# Shaping a minibinder against a nucleotidyltransferase-family domain

Our target came from unclassified Deltaproteobacteria: a protein containing a PII-uridylyltransferase/glutamine-synthetase adenylyltransferase domain. The sequence shown may be just one domain of it.

Target sequence: MNLEECSNLPGWELVEKGICDLRDGRLTEHSWLVTCAVTRLRALGLEIPNAEAGSTEAELQLYRLLVSSEVSDPYYRYNSMLRRLVSFEQALEAVVWRERRAAASDRPELASVQSS

Starting minibinder: GESKKEEKILEFLEGIIKSFKKKYDSDDDDQDDGSSDFKTLKKMFKSMGLDISDDTIYEILVMINGEIRRSRDSSDSDSPIVAEVFKIFLKIIK

Co-folded model of the target and the binder:
Amino acid sequence: MNLEECSNLPGWELVEKGICDLRDGRLTEHSWLVTCAVTRLRALGLEIPNAEAGSTEAELQLYRLLVSSEVSDPYYRYNSMLRRLVSFEQALEAVVWRERRAAASDRPELASVQSS
Amino acid sequence: GESKKEEKILEFLEGIIKSFKKKYDSDDDDQDDGSSDFKTLKKMFKSMGLDISDDTIYEILVMINGEIRRSRDSSDSDSPIVAEVFKIFLKIIK
Repeated sequence: MNLEECSNLPGWELVEKGICDLRDGRLTEHSWLVTCAVTRLRALGLEIPNAEAGSTEAELQLYRLLVSSEVSDPYYRYNSMLRRLVSFEQALEAVVWRERRAAASDRPELASVQSS
Repeated sequence: GESKKEEKILEFLEGIIKSFKKKYDSDDDDQDDGSSDFKTLKKMFKSMGLDISDDTIYEILVMINGEIRRSRDSSDSDSPIVAEVFKIFLKIIK
């Protein structure tokens, strides 16, 4: 998966900023947001540096950062950011799935045409 | 006594986890704002005689969300989610 295919996906602006922040060692709302989904984003082909997987710390740190930033309604903002992240994940998964189908039908075994 | 309260907490947590999983599966832009889960959790703590702050209740909901996301990243069943969320719950009320 290359990053140019991601640039038109919903929520990419959040994910790109988070990856940049992680690369620079900055702990921001975008870095914590990307860290929340690091396992899935890496499984979908994204290169994400400096993020620890498998912990609720990222979700809690994102929420606490929003509270400390004095944003109006931090829990609503937290859920809004996660919804945009989920939209990106699903859009990226659809791209990955379409690429797999295209590769399979480009020159699949004739047996797959027969058996399916 | 104590086991009946723990049993009620576990049943509540299982319900919340199922609700969160359905929200992830549907992925609707008009998704609810979490107001129902917040009110339910606040009422449950109040019925237990615990005066838990709104911010702490929101942090519990955030941690539940994180456990659900972690479970979806793994091939494992839902049972580890309930146990891990229950541990978080107990830490907060103690």

The site was mostly helical. It offered aromatic and greasy side chains, including the target's L60, Y63, Y75 and Y78, along with charged ones such as R64, R83 and E89. The starting binder met it mainly with its third helix.

Every structure and binding effect here was a computational prediction, and none was measured in a laboratory. At each step, a script made changes to the binder, and the variant was compared with the baseline, the best design up to that point.

## Step 1: D27T+D33Q+L61R+G66N

With D27T+D33Q+L61R+G66N, the design likely ranked below the baseline as a binder. On helix 3, R61 kept leucine's packing against the target's Y75 and added a hydrogen bond, while N66 bonded to the backbone at the target's T56 and E59. The two loop changes gave up only glancing contacts. New polar bonds may not repay the cost of shedding water, but the contacts alone did not explain the decline.

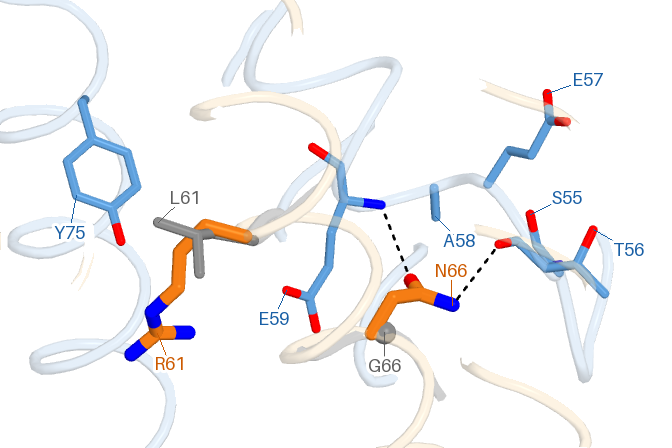
G66N and L61R near the target's T56, E59 and Y75, with old side chains gray, new ones orange and target residues blue. Only one of the repeated predictions is pictured each time, with dashes for its possible hydrogen bonds; only those that persist from model to model count as bonds in the text.

## Step 2: D30S+Y58L+V62A+R69M

The D30S+Y58L+V62A+R69M variant was thought to be less able to bind the target. The binder's V62 had nestled among the target's E59, Y63, Y75 and Y78, and alanine kept only Y63 and Y78. M69 traded a salt bridge with the target's E89 for packing on L82. L58 retained tyrosine's partners, and S30 stayed clear. Smaller side chains at 58 and 62 may have filled the site less well.

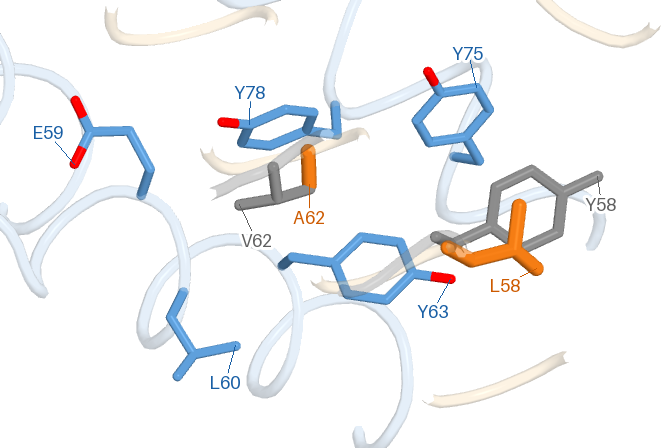
V62A and Y58L beside the target's E59, Y63, Y75 and Y78.

## Step 3: D27S+D28H+Y58D+L61I

For D27S+D28H+Y58D+L61I, predicted affinity fell relative to the baseline. D58 hydrogen-bonded to the target's Y63, but it put a small, charged group where a broad ring had lain against Y63 and Y75, plausibly a poor exchange. The binder's I61 still touched the target's Y75, while its N65 lost a bond to the target's Y78. Neither new loop residue engaged.

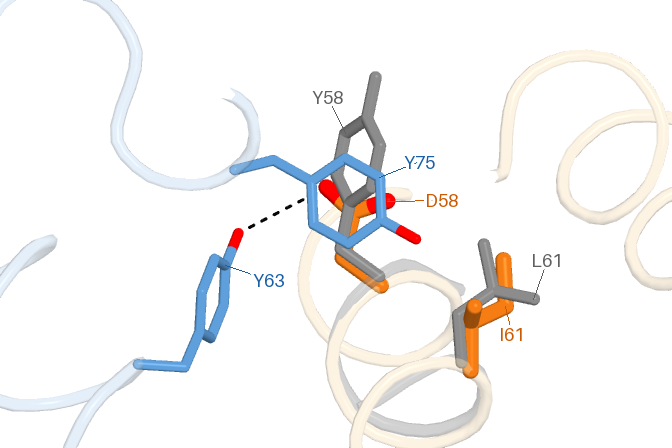
Y58D and L61I beside the target's Y63 and Y75.

## Step 4: D27G+Q31K

Honestly, the D27G+Q31K mutant looked like a wash in the predictions. Both loop residues had only brushed the target, and their replacements made no lasting contact, so there was probably little to lose. The starting design remained the baseline.

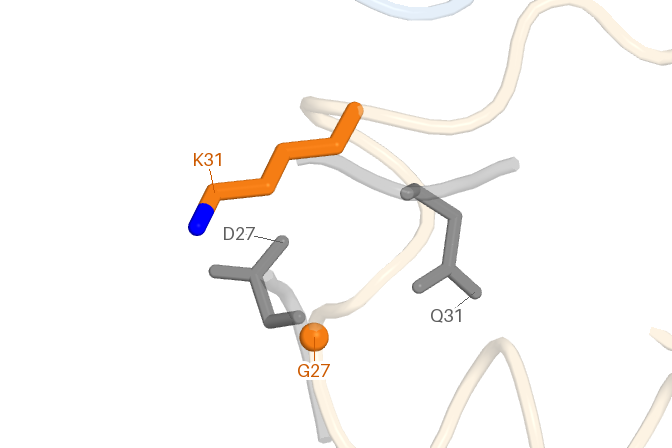
D27G and Q31K, with the old binder laid onto the new pose and no target residue near enough to draw.

## Step 5: Y58L+E59K+D73P

With Y58L+E59K+D73P, the binder likely ranked far below the baseline. No reliable complex emerged, leaving only the old contacts to reason from. The binder's E59 had formed a salt bridge with the target's R64, which lysine would tend to repel. The changes also removed the ring at 58 and put a rigid proline at 73, where aspartate had touched the target's T39.

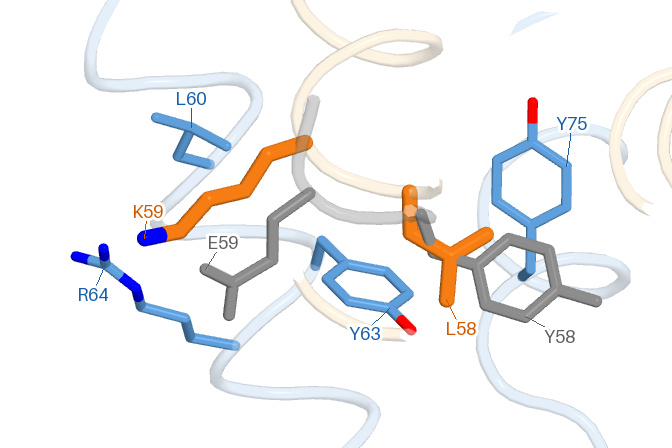
E59K and Y58L with the target's L60, Y63, R64 and Y75.

## Step 6: Y24F+Q31K+D33L+E84L

The Y24F+Q31K+D33L+E84L variant was predicted to be better able to bind the target. The binder's loop now engaged: L33 made backbone hydrogen bonds to the target's Y75 and N79, which aspartate had merely grazed, and neighboring D32 gained a salt bridge with the target's R83. F24 left the target's V86, K31 barely reached its Q90, and L84 made no contact.

The binder also lost its N65 bond to the target's Y78 and its R69 bridge to E89. A better-seated loop may have outweighed those losses, though no single change could be credited. All four entered the baseline.

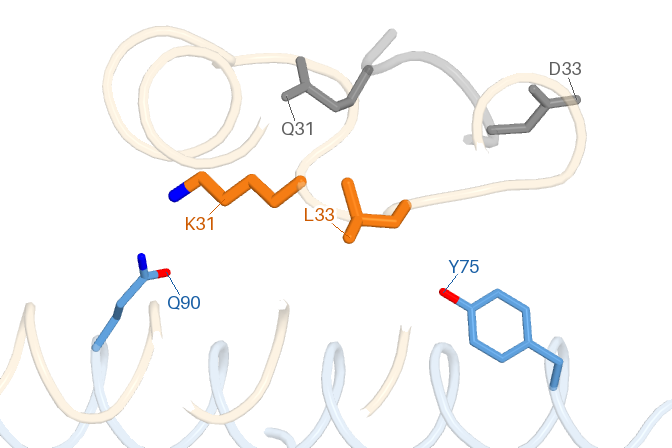
D33L and Q31K near the target's Y75 and Q90, with the old binder laid onto the new pose.

## Step 7: V62P+G66Q

For V62P+G66Q, computed affinity fell sharply, and the binder could not be placed with confidence. Proline lacks the backbone hydrogen a helix needs, so it may have distorted helix 3 just where V62 met the target's tyrosines. Glutamine also added bulk where glycine had sat near the target's E59.

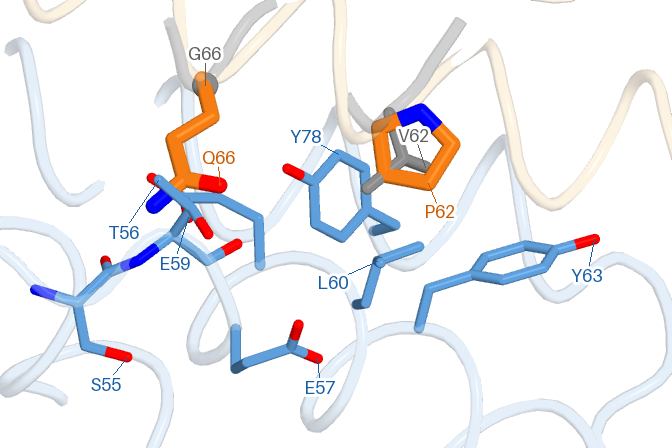
V62P and G66Q laid onto the earlier pose, near the target's E59, L60, Y63 and Y78.

## Step 8: D32N+V62H+R70K

Frankly, D32N+V62H+R70K looked like a big step backward for predicted binding. With no trustworthy pose, the cause was uncertain. Histidine was larger and more polar than the valine it replaced, and N32 lacked the charge that had paired with the target's R83. K70 stayed positive, but shortened a side chain that had reached the target's T56 and E59.

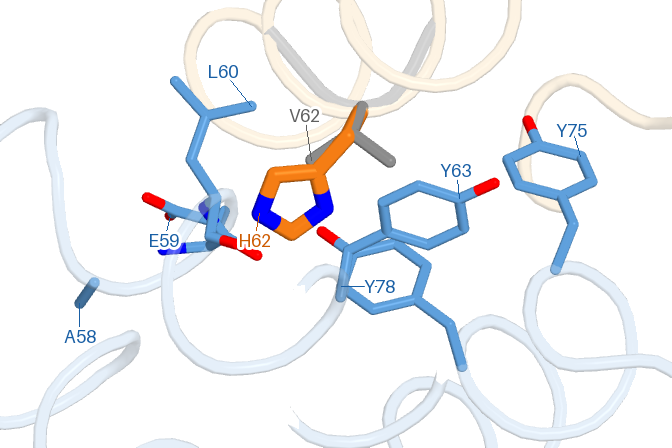
V62H laid onto the earlier pose, among the target's E59, L60, Y63, Y75 and Y78.

## Step 9: K4V+D27G+T56S+D73E

With K4V+D27G+T56S+D73E, the design likely ranked alongside the baseline as a binder. Binder positions 4, 27 and 56 had no stable contacts before or after. E73 still touched the target's R40, but lost aspartate's salt bridge and approached the like-charged E89. The binder's L33 also lost its bond to the target's N79. These losses apparently mattered little, and the baseline stood.

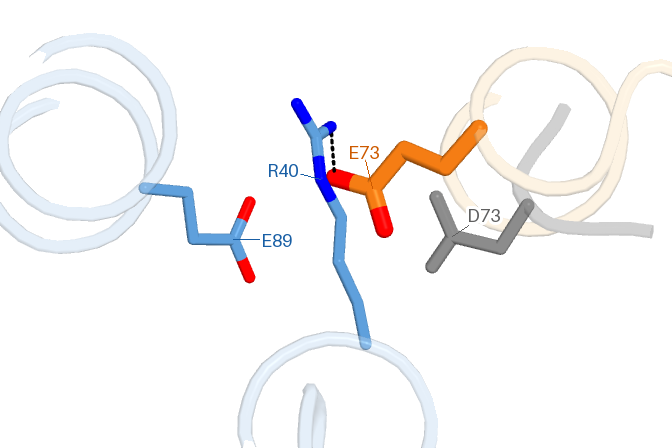
D73E with the target's R40 and E89.

## Step 10: L33Y+D55P+E59Q

The L33Y+D55P+E59Q variant was expected to bind the target less well. Q59 reduced the salt bridge with the target's R64 to a hydrogen bond, and P55 lost aspartate's bond to the target's Y63. Y33 reached the target's Y76, N79 and R83, but the loop's backbone bonds and D32's salt bridge disappeared. New contacts from the binder's R69, including a bridge to the target's E59, seemingly did not compensate.

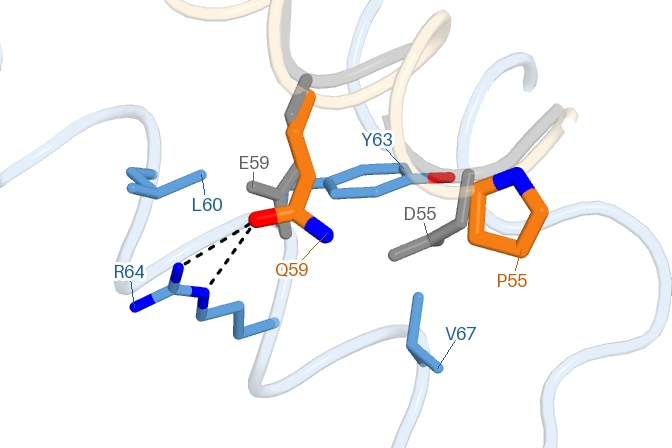
E59Q and D55P near the target's L60, Y63, R64 and V67.

## Step 11: D55G+L61S+V62M+R69K

For D55G+L61S+V62M+R69K, predicted affinity dropped steeply, and no convincing pose remained. All four positions had touched the target: 55 at Y63, 61 at Y75, 62 among the tyrosines and 69 at L82. Glycine and serine offered less to grip with, while methionine, though greasy, may have been too long for valine's space.

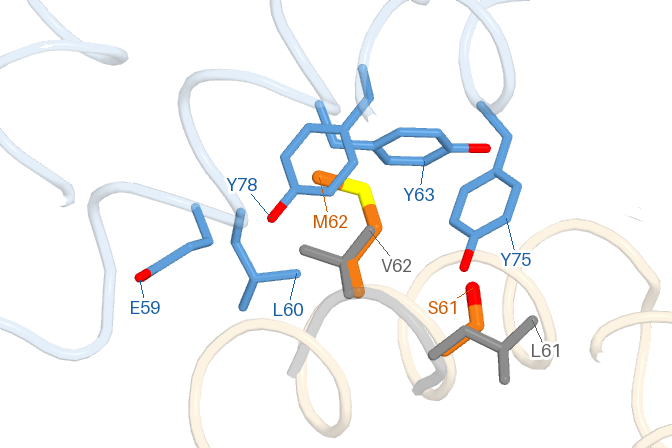
V62M and L61S laid onto the earlier pose, beside the target's Y63, Y75 and Y78.

## Step 12: N65D+D73Q

The N65D+D73Q mutant looked like an improvement in modelled binding. Where the binder's N65 had only skimmed the target's Y78, D65 hydrogen-bonded to it, and a carboxylate is a good acceptor for a tyrosine hydroxyl. Q73 gave up the salt bridge to the target's R40, again suggesting that this bridge was dispensable.

Elsewhere, the binder's D30 gained a backbone bond to the target's R83 and its R69 bridged to the target's E59, while the L33 bond to N79 went. The pair joined the baseline, their separate contributions unknown.

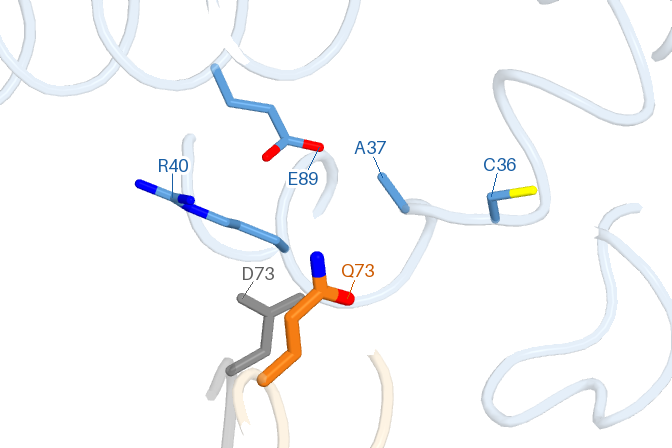
D73Q near the target's C36, A37, R40 and E89.

## Step 13: L33K+F45L+Y58L

With L33K+F45L+Y58L, the binder likely ranked below the baseline. The pose shifted, K33 lost the backbone bond to the target's Y75, and the binder's D30 and D32 each lost a contact, although its F24 and R69 regained old ones. L58 still met the target's Y63 and Y75. Position 45, in helix 2, was off the interface, so any effect there was presumably indirect.

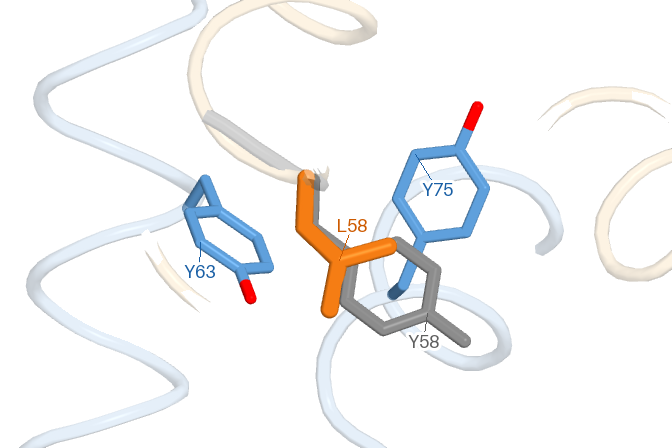
Y58L beside the target's Y63 and Y75.

## Step 14: L33F+D55W+E59Y

The L33F+D55W+E59Y variant was thought to be far less able to bind the target. Its placement was too uncertain to read. Large aromatics had replaced the two acids that bonded to the target's Y63 and R64, along with the loop leucine. Crowding and the loss of polar partners were both plausible causes.

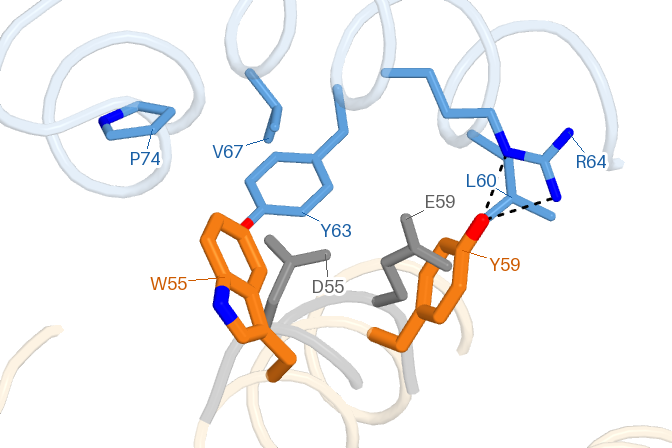
E59Y and D55W near the target's L60, Y63, R64 and P74.

## Step 15: K23Q+D30S+D37Q

For K23Q+D30S+D37Q, predicted affinity rose relative to the baseline. Binder positions 23 and 37 stayed off the target, and S30 lost the backbone bond to the target's R83. The only gain was the binder's D65 packing against the target's Y78. That hardly explained the result, and removing three charges may have acted through the binder's own structure. All three changes were carried forward.

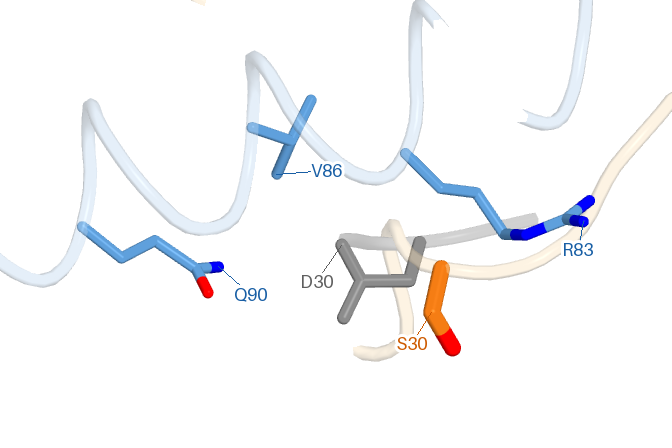
D30S near the target's R83, V86 and Q90.

## Step 16: D32E+E59K+R69K+R70A

Honestly, D32E+E59K+R69K+R70A looked like a major setback in the predictions, with no dependable pose. Lysine at 59 again replaced the acidic partner of the target's R64, and A70 could not keep arginine's salt bridge to the target's E59. The milder changes at 32 and 69 altered side chains that had met the target's R83 and L82.

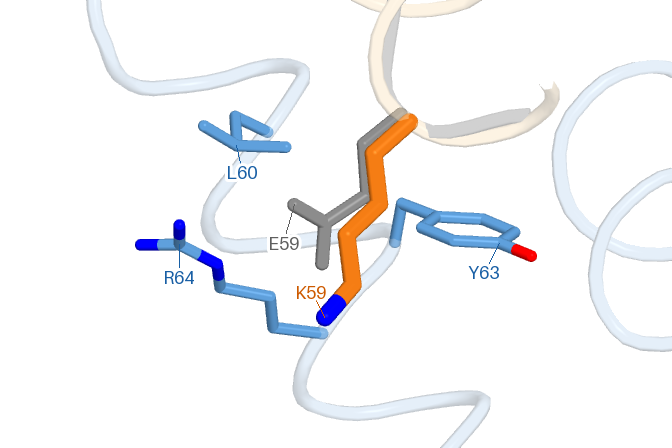
E59K laid onto the earlier pose, near the target's L60, Y63 and R64.

## Step 17: L33R+V62D+R69I+K91R

With L33R+V62D+R69I+K91R, the design likely ranked far below the baseline, and no credible complex formed. D62 would have pushed a charge among the target's tyrosines and toward its acidic E59. The other changes altered the binder's loop leucine and its contact with the target's L82, while R91, in helix 4, kept a positive charge near the target's R64.

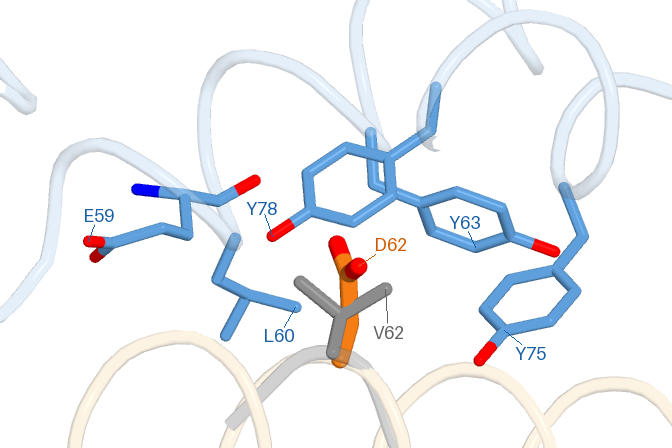
V62D laid onto the earlier pose, among the target's E59, Y63, Y75 and Y78.

## The final design

The best design came from step 15 and carried K23Q+Y24F+D30S+Q31K+D33L+D37Q+N65D+D73Q+E84L. It was predicted to bind far better than the starting design, with a confidently modelled interface.

Final sequence: GESKKEEKILEFLEGIIKSFKKQFDSDDDSKDLGSSQFKTLKKMFKSMGLDISDDTIYEILVMIDGEIRRSRQSSDSDSPIVALVFKIFLKIIK

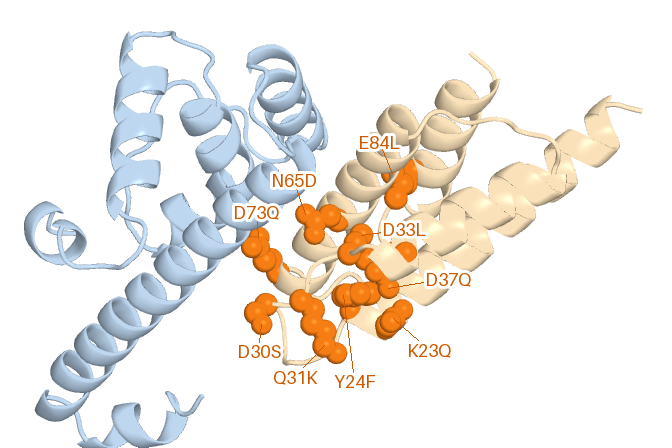
The final complex, with the target pale blue, the binder pale orange and side chains that differ from the start as orange spheres.

## What this target wanted

The predictions favored a helix 3 with a snug nonpolar center: binder Y58, L61, V62 and M63 against the target's L60, Y63, Y75 and Y78. Every variant that replaced Y58, L61 or V62 fared worse, though always with other changes alongside.

Around that center, they favored matched polar partners. The binder's E59 paired with the target's R64, D55 with Y63, and D65 with Y78. Its R69 rested on the target's L82, R70 bridged to the target's E59, and K87 reached the target's T56 and E57. In the binder's loop, D32 paired with the target's R83, and leucine at 33 fared best, perhaps by positioning the backbone toward Y75.

The predictions argued against lysine or other replacements for the acid at binder position 59, against resizing, charging or kinking position 62, and against aromatic or positive residues at 33. Peripheral positions such as 27 and 73 seemed more forgiving, and extra hydrogen bonds alone did not ensure better predicted binding.